# Reading a minibinder interface on Staphylococcus aureus ribonuclease P protein

The binder covers a surface of the Staphylococcus aureus ribonuclease P protein component where beta strands meet flanking helices and loops. Aromatic and aliphatic side chains lie beside exposed backbone groups, bordered by lysines and arginines. The binder is a 93-residue protein with three helices and a tail. All structures and binding outcomes described here are computational predictions, with no measurements behind them.

Target sequence: MLLEKAYRIKKNADFQRIYKKGHSVANRQFVVYTCNNKEIDHFRLGISVSKKLGNAVLRNKIKRAIRENFKVHKSHILAKDIIVIARQPAKDMTTLQIQNSLEHVLKIAKVFNKKSK

Starting binder: DVERALYDGALTAIGFFRHANAFAMAFERENAVEASEETRRYSEELNAYFDATEAKVRAATSLDELIDLYNDFMFEMFGAPDSDSYSDEFFNQ

Predicted starting complex, target first:
């Protein structure tokens, strides 16, 4: 299951803006950057799973779990720019553990709308 | 100027991931979460990679060299080309 192209962060300038003006949160397995963006009406997502973390099978497992989580919550995620960076402990997690950790860190990042109440 | 924009962009991208790595390790200290030896080694390997890449970017003398350095760094950190599901513009491949 794939997110549409319009949900992807595309420009180096957008990446630079998120770094300079965004906010960061973390849990043990992920770092998440968020940034408000007045030019969008839905979220955009960047996913970083470094080649140093593991092989292609492992990296694709983690990326797929992240995309799935965002697709499931698509209508409930605020219109922000979001970058998710996998940390080393994500290497050893099951898909379910990844999904639970993502929901935890995304709640800390305050990217869900009021439905989650 | 394209060459200058790419130079500045590469240094900013390295800086972003360096900040993310430092933030992650500071999170564990501030929240009484003990990082494993594997996690600490991974963080050190990342920092060494960032230092080496930054040095190469600062020493680059051509646009072609900067393009290669930027693309290699971004592919390494985002995990391309194993996925085309994240920002295509970063890789423009």
């Amino acid at each position: 299951m794939l997110l549409e192209k319009a949900y992807r962060i595309k420009k180096n300038a957008d990446f630079q803006r998120i770094y300079k003006k965004g906010h960061s949160v973390a849990n043990r397995q992920f770092v998440v950057y968020t940034c408000n963006n007045k030019e969008i009406d839905h979220f955009r997502l960047g996913i970083s799973v470094s080649k140093k973390l593991g092989n292609a099978v492992l990296r694709n497992k983690i990326k797929r779990a992240i995309r799935e989580n965002f697709k499931v919550h698509k209508s409930h995620i605020l219109a922000k720019d979001i970058i998710v960076i996998a940390r080393q402990p994500a290497k050893d997690m099951t898909t379910l553990q990844i999904q639970n950790s993502l929901e935890h860190v995304l709640k800390i990042a305050k990217v869900f709308n009021k439905k989650s109440k | 100027d394209v060459e200058r924009a790419l130079y500045d962009g590469a240094l900013t991208a390295i800086g972003f991931f360096r900040h993310a790595n430092a933030f992650a390790m500071a999170f564990e200290r501030e929240n009484a979460v003990e990082a494993s030896e594997e996690t600490r080694r991974y963080s050190e390997e990342l920092n060494a990679y960032f230092d080496a890449t930054e040095a190469k970017v600062r020493a680059a003398t051509s646009l072609d060299e900067l393009i290669d350095l930027y693309n290699d760094f971004m592919f390494e950190m985002f995990g391309a080309p194993d996925s085309d599901s994240y920002s295509d513009e970063f890789f423009n491949q």

Each mutant is compared with the baseline, the best design up to that point.

## The third helix and the tail

F78M with D84E scores slightly above the start and becomes the baseline. At the end of the binder's third helix, Met78 keeps phenylalanine's contacts with target Phe15, Ser48 and Lys63 but loses Ile47. In the tail, the longer Glu84 trades a backbone hydrogen bond to target Arg8 for a salt bridge with Arg64. Either mutation could account for the gain.

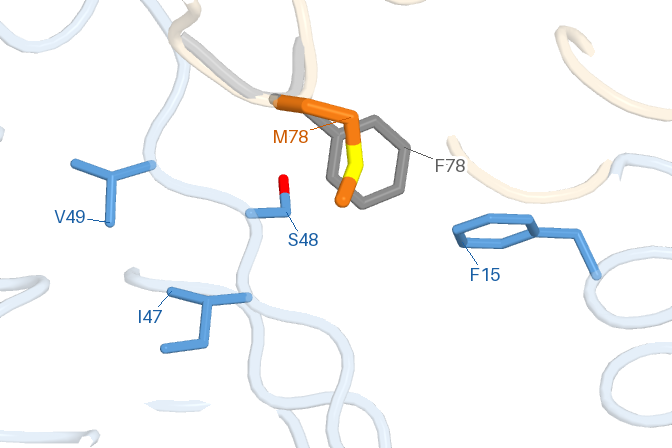
F78M beside target Phe15, Ile47 and Ser48, with the old side chain gray, the new one orange and target residues blue. The close-ups each come from a single predicted structure, whose polar contacts are dashed; some don't hold up in repeat predictions, and the text doesn't count them.

F91V is predicted to be slightly helpful and is kept. In the tail, Phe91 lies against target residues including Tyr7, Phe43, Leu45 and Phe70, whereas valine finds no lasting partner. Binder Gly9 and Glu76 gain hydrogen bonds, so releasing the tail may let the helices settle better.

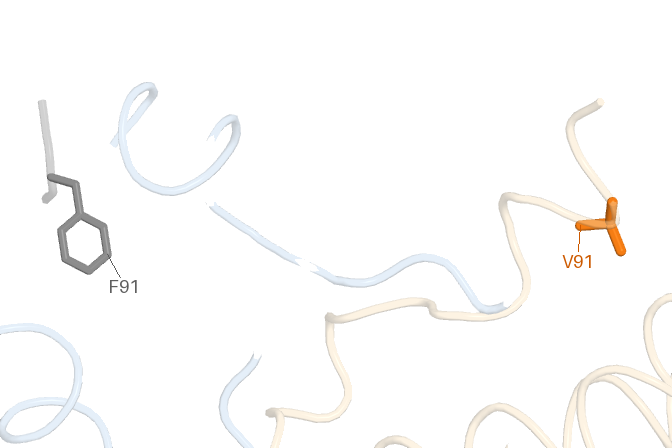
F91V, with the old binder overlaid on the new pose and no target residue near enough to draw.

G79W with E89D scores level with the baseline, which stands. Just past the third helix, Trp79 adds packing against target Arg8, Gly46, Ile47 and Lys63, and its backbone pairing moves from Val49 to Ile47. Binder Asp89 keeps glutamate's hydrogen bond to the target Asn12 backbone. Backbone bonds from binder residues 76 to 78 are lost, perhaps offsetting the new packing.

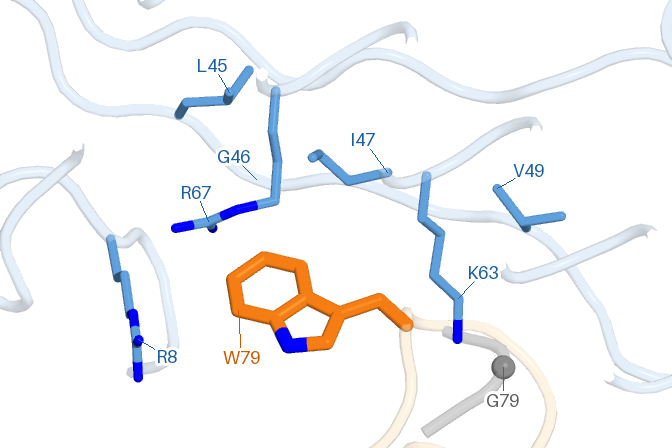
G79W among target Arg8, Gly46, Ile47, Val49 and Lys63.

S85E is expected to hurt and is dropped. This tail position exchanges a backbone hydrogen bond to target Lys10 for a salt bridge with Arg8, while binder Phe16 and Met74 come away from target Phe15. An attractive charge pair apparently comes at the cost of hydrophobic packing elsewhere.

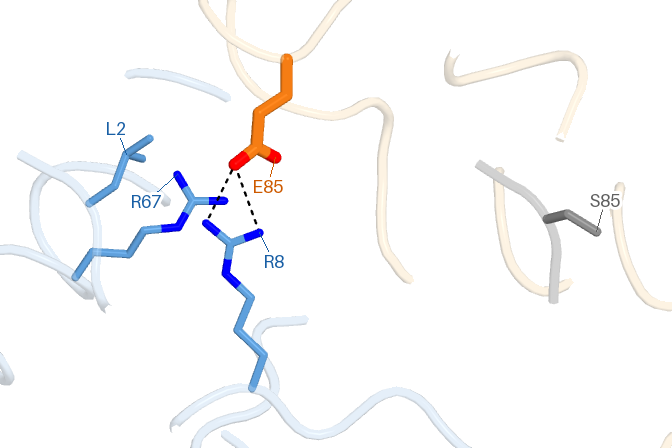
S85E near target Leu2, Arg8 and Arg67, with the old binder overlaid on the new pose.

The mutant carrying A10H, T39L and M77Y, one change per helix, scores far below the baseline and is discarded. Beforehand, binder Ala10 grazes target Asn12, Thr39 hydrogen-bonds to target Gln88, and the Met77 backbone bonds to target Ser48 and Ser50. Leucine lacks threonine's hydroxyl and the other mutations add rings, but the mutant cannot be placed reliably, so the cause stays unresolved.

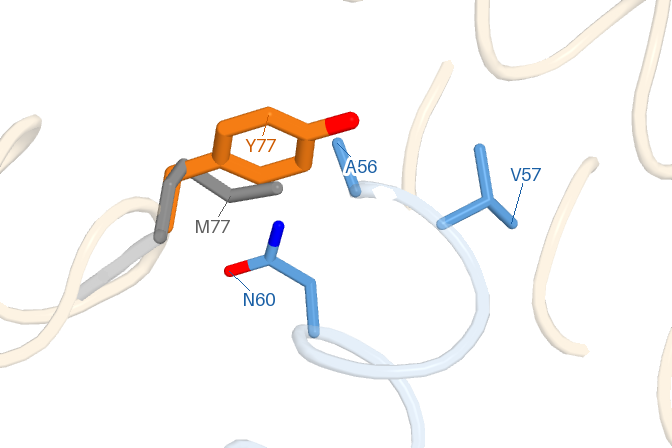
M77Y near target Ala56, Val57 and Asn60, with the old binder overlaid on the new pose.

## Around target Asn12 and Lys51

G9Q is predicted to be harmless, without benefit, so glycine stays. In the first helix, glutamine replaces glycine's backbone hydrogen bond to target Asn12 with a side-chain bond and packing. Binder Asp82 and Glu84 lose salt bridges, which may cancel any local gain.

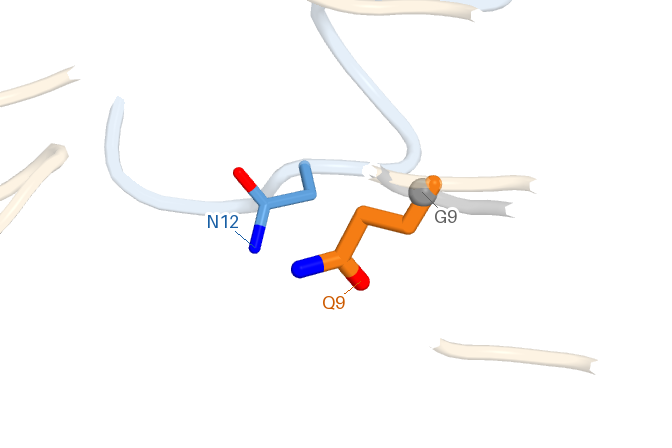
G9Q beside target Asn12.

Together, M78Y, S85W and E89S score below the baseline and are set aside. Tyr78 extends methionine's packing to target Gly46 and Ile47, and Trp85 leaves target Lys10 for that same patch. Ser89 meets target Arg44 instead of Lys11 and Asn12. The tail appears rerouted, and binder Tyr70 also loses its hydrogen bond to target Asn12.

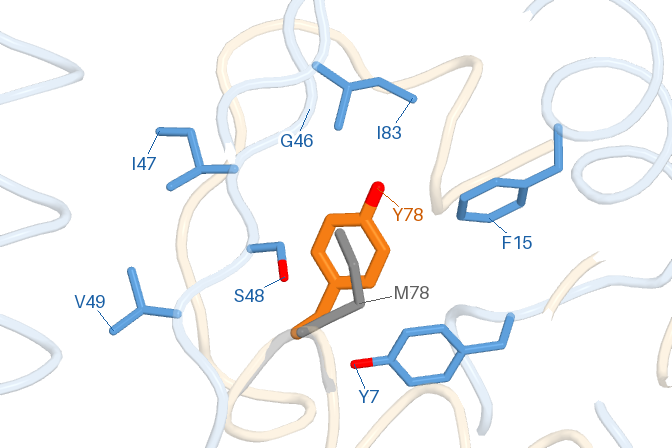
M78Y among target Phe15, Gly46, Ile47 and Ser48.

F75R is expected to help, and it enters the baseline. Both side chains at this third-helix position only brush target Lys51, and the sole addition is packing between binder Glu84 and target Lys10. Arginine may suit an exposed site better than phenylalanine, but the contacts do not explain the improvement.

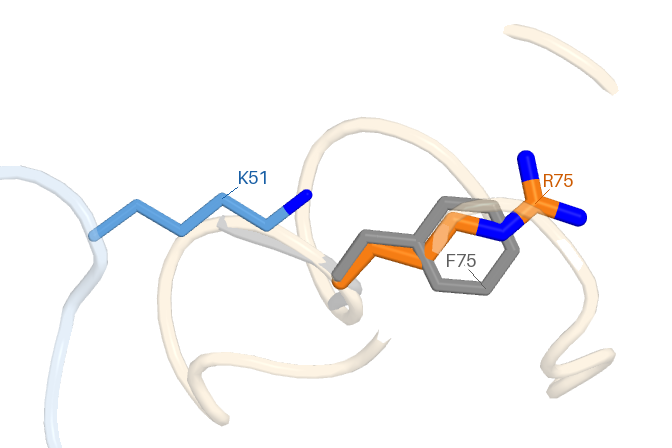
F75R near target Lys51.

E76V makes no appreciable predicted difference and is not kept. On the third helix, valine retains glutamate's packing against target Lys51 and Lys52 and its backbone pairing with Lys51. It gives up the salt bridge to Lys52 and nearby hydrogen bonds, suggesting that the charge here is dispensable.

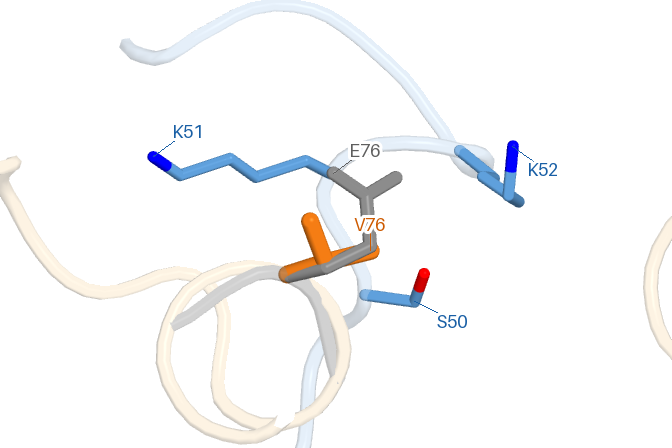
E76V beside target Ser50, Lys51 and Lys52.

A13H with E89V is predicted to be very harmful, so the baseline stays. In the first helix, where alanine hardly reaches target Asn12, histidine bonds to it and presses against Phe15. Valine cannot make glutamate's side-chain bonds to the backbone of target Asn12 and Ala13, and loses steady contact. Binder Phe16 also leaves target Phe15, and Tyr70 loses its bond to target Asn12. Crowding, a loosened tail or both could be responsible.

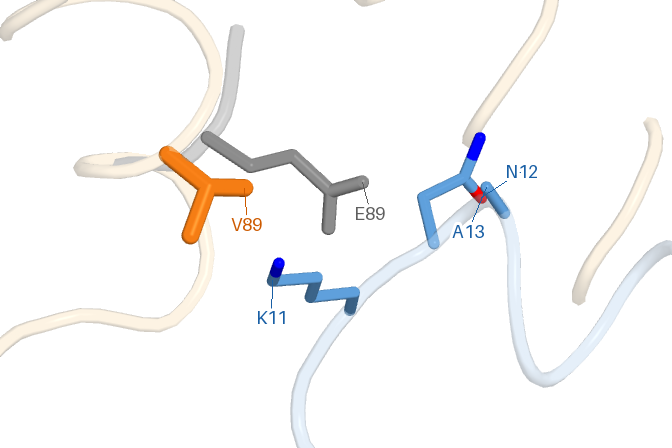
E89V near target Lys11, Asn12 and Ala13.

## The first helix and its neighbors

T12I, G15D and V33I together score slightly above the baseline and are carried forward. Binder Ile12 rests against target Gln16, as threonine does. Asp15 packs and hydrogen-bonds with target Tyr19, which glycine scarcely contacts, and in the following loop Ile33 reaches target Arg28 more fully than valine. The longer side chains plausibly fill small gaps, though their contributions cannot be separated.

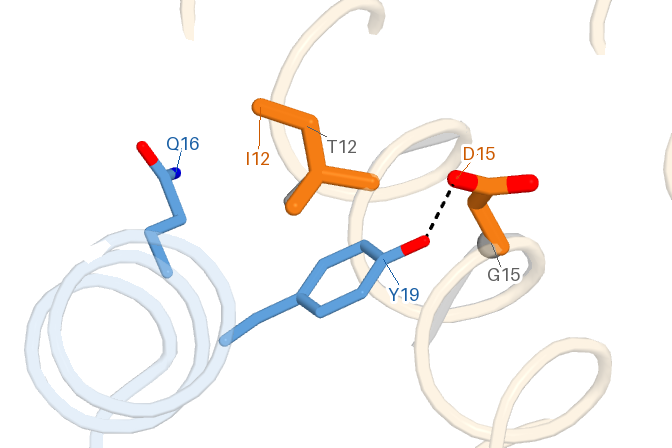
T12I and G15D beside target Gln16 and Tyr19.

G9S scores below this baseline and is dropped. Serine keeps the backbone bond to target Asn12 and adds a side-chain bond, but binder Tyr70 loses its hold on that residue. Since the larger glutamine is tolerated in an earlier baseline, size alone is an unlikely cause. Serine may instead compete with Tyr70.

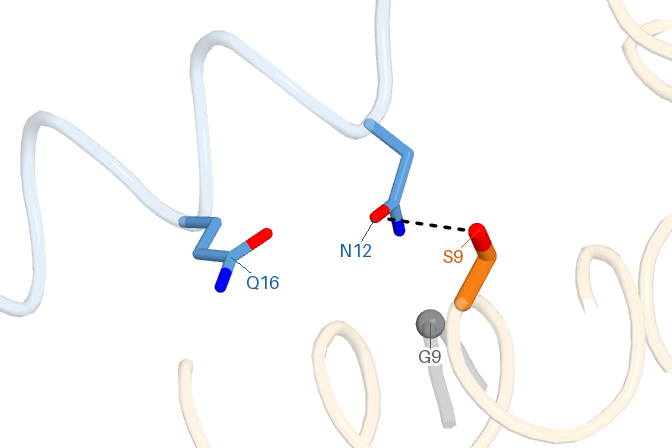
G9S near target Asn12 and Gln16.

Y70H is expected neither to help nor to hurt, and tyrosine remains. From the third helix, histidine preserves the hydrogen bond to target Asn12 while losing the packing. Read alongside G9S, this suggests that the hydrogen bond is the more useful part of the contact.

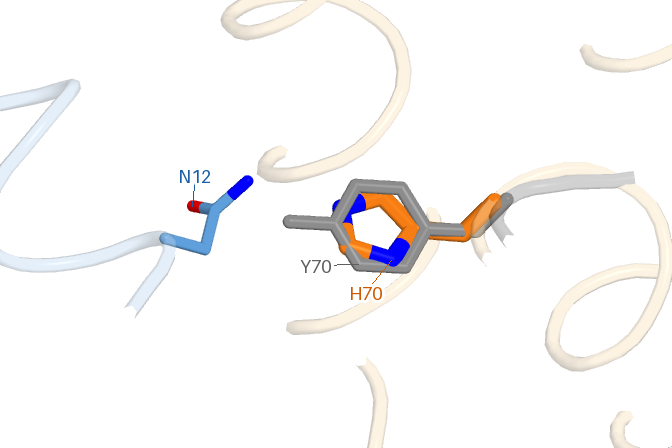
Y70H beside target Asn12.

A24T is predicted to be harmful and is not adopted. Both residues pack from the first helix against target Arg87, but binder Phe17 loses target Phe15 and binder Ile33 loses target Arg28. Threonine's branched side chain, less suited to a helix, may shift the fit.

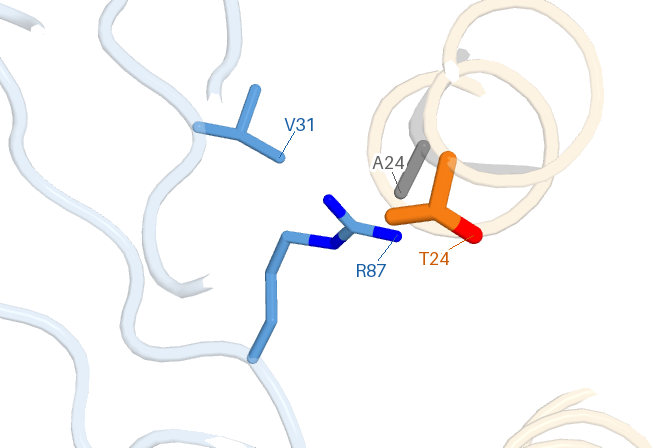
A24T near target Val31 and Arg87.

The combination of H19D, F23L and E89Y scores below the baseline, which is retained. Binder Asp19 bonds to target Tyr19 but loses histidine's packing and hydrogen bond with Tyr33. Leu23 keeps phenylalanine's partners, target Ser24, Val25 and Ala26. In the tail, Tyr89 lies against target Lys10 and Lys11 without glutamate's bonds to the target backbone. The lost hydrogen bonds are plausible causes, but no mutation is tested alone.

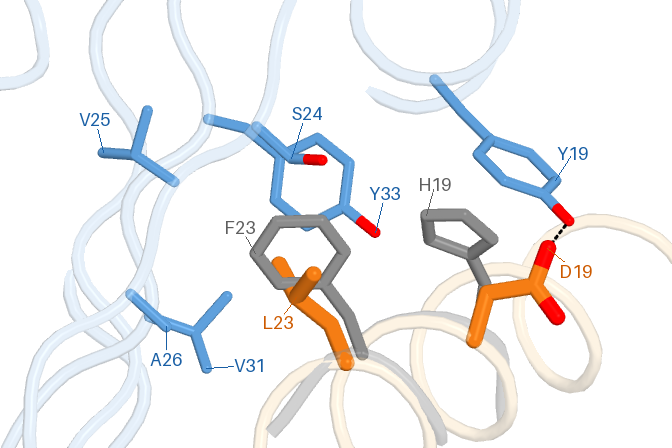
F23L and H19D among target Tyr19, Ser24, Val25, Ala26 and Tyr33.

## The whole interface

The best design carries T12I, G15D, V33I, F75R, M78 in place of phenylalanine, D84E and F91V, and its predicted binding scores far above the start.

Final binder: DVERALYDGALIAIDFFRHANAFAMAFERENAIEASEETRRYSEELNAYFDATEAKVRAATSLDELIDLYNDFMREMMGAPDSESYSDEFVNQ

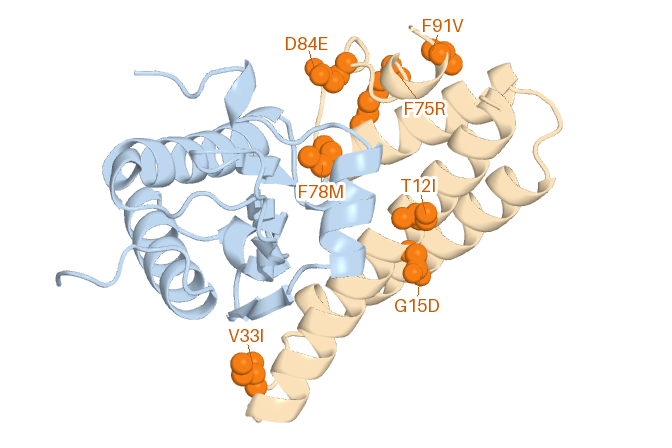
The final complex, with the target pale blue, the binder pale orange and side chains that differ from the start as orange spheres.

The predictions favor a first helix that lays aromatic side chains across the target. Binder Phe16 and Phe17 cover target Phe15 and Ile85, His19 meets target Tyr19 and Tyr33, and Phe23 and Phe27 follow the strand around target Ala26. Most of these roles are read from the modelled structure without individual tests. The favored design keeps alanine at binder positions 13 and 24, while position 9 accepts glycine or glutamine.

On the second helix, binder Thr39 and Tyr42 engage target Gln88. The third is favored with a hydrogen-bonding side chain at 70 for target Asn12, and with residues 76 to 79 pairing their backbone with target Val49 to Lys51. Arginine is preferred to phenylalanine at binder position 75, and valine to phenylalanine at 91. Acidic residues at binder positions 84 and 89 suit the target's basic loop and the backbone near Asn12, although both are varied only alongside other mutations.

The predictions disfavor Ser9, Thr24 and Glu85 in the binder and, more broadly, local gains that come at the expense of existing contacts with target Asn12 and Phe15.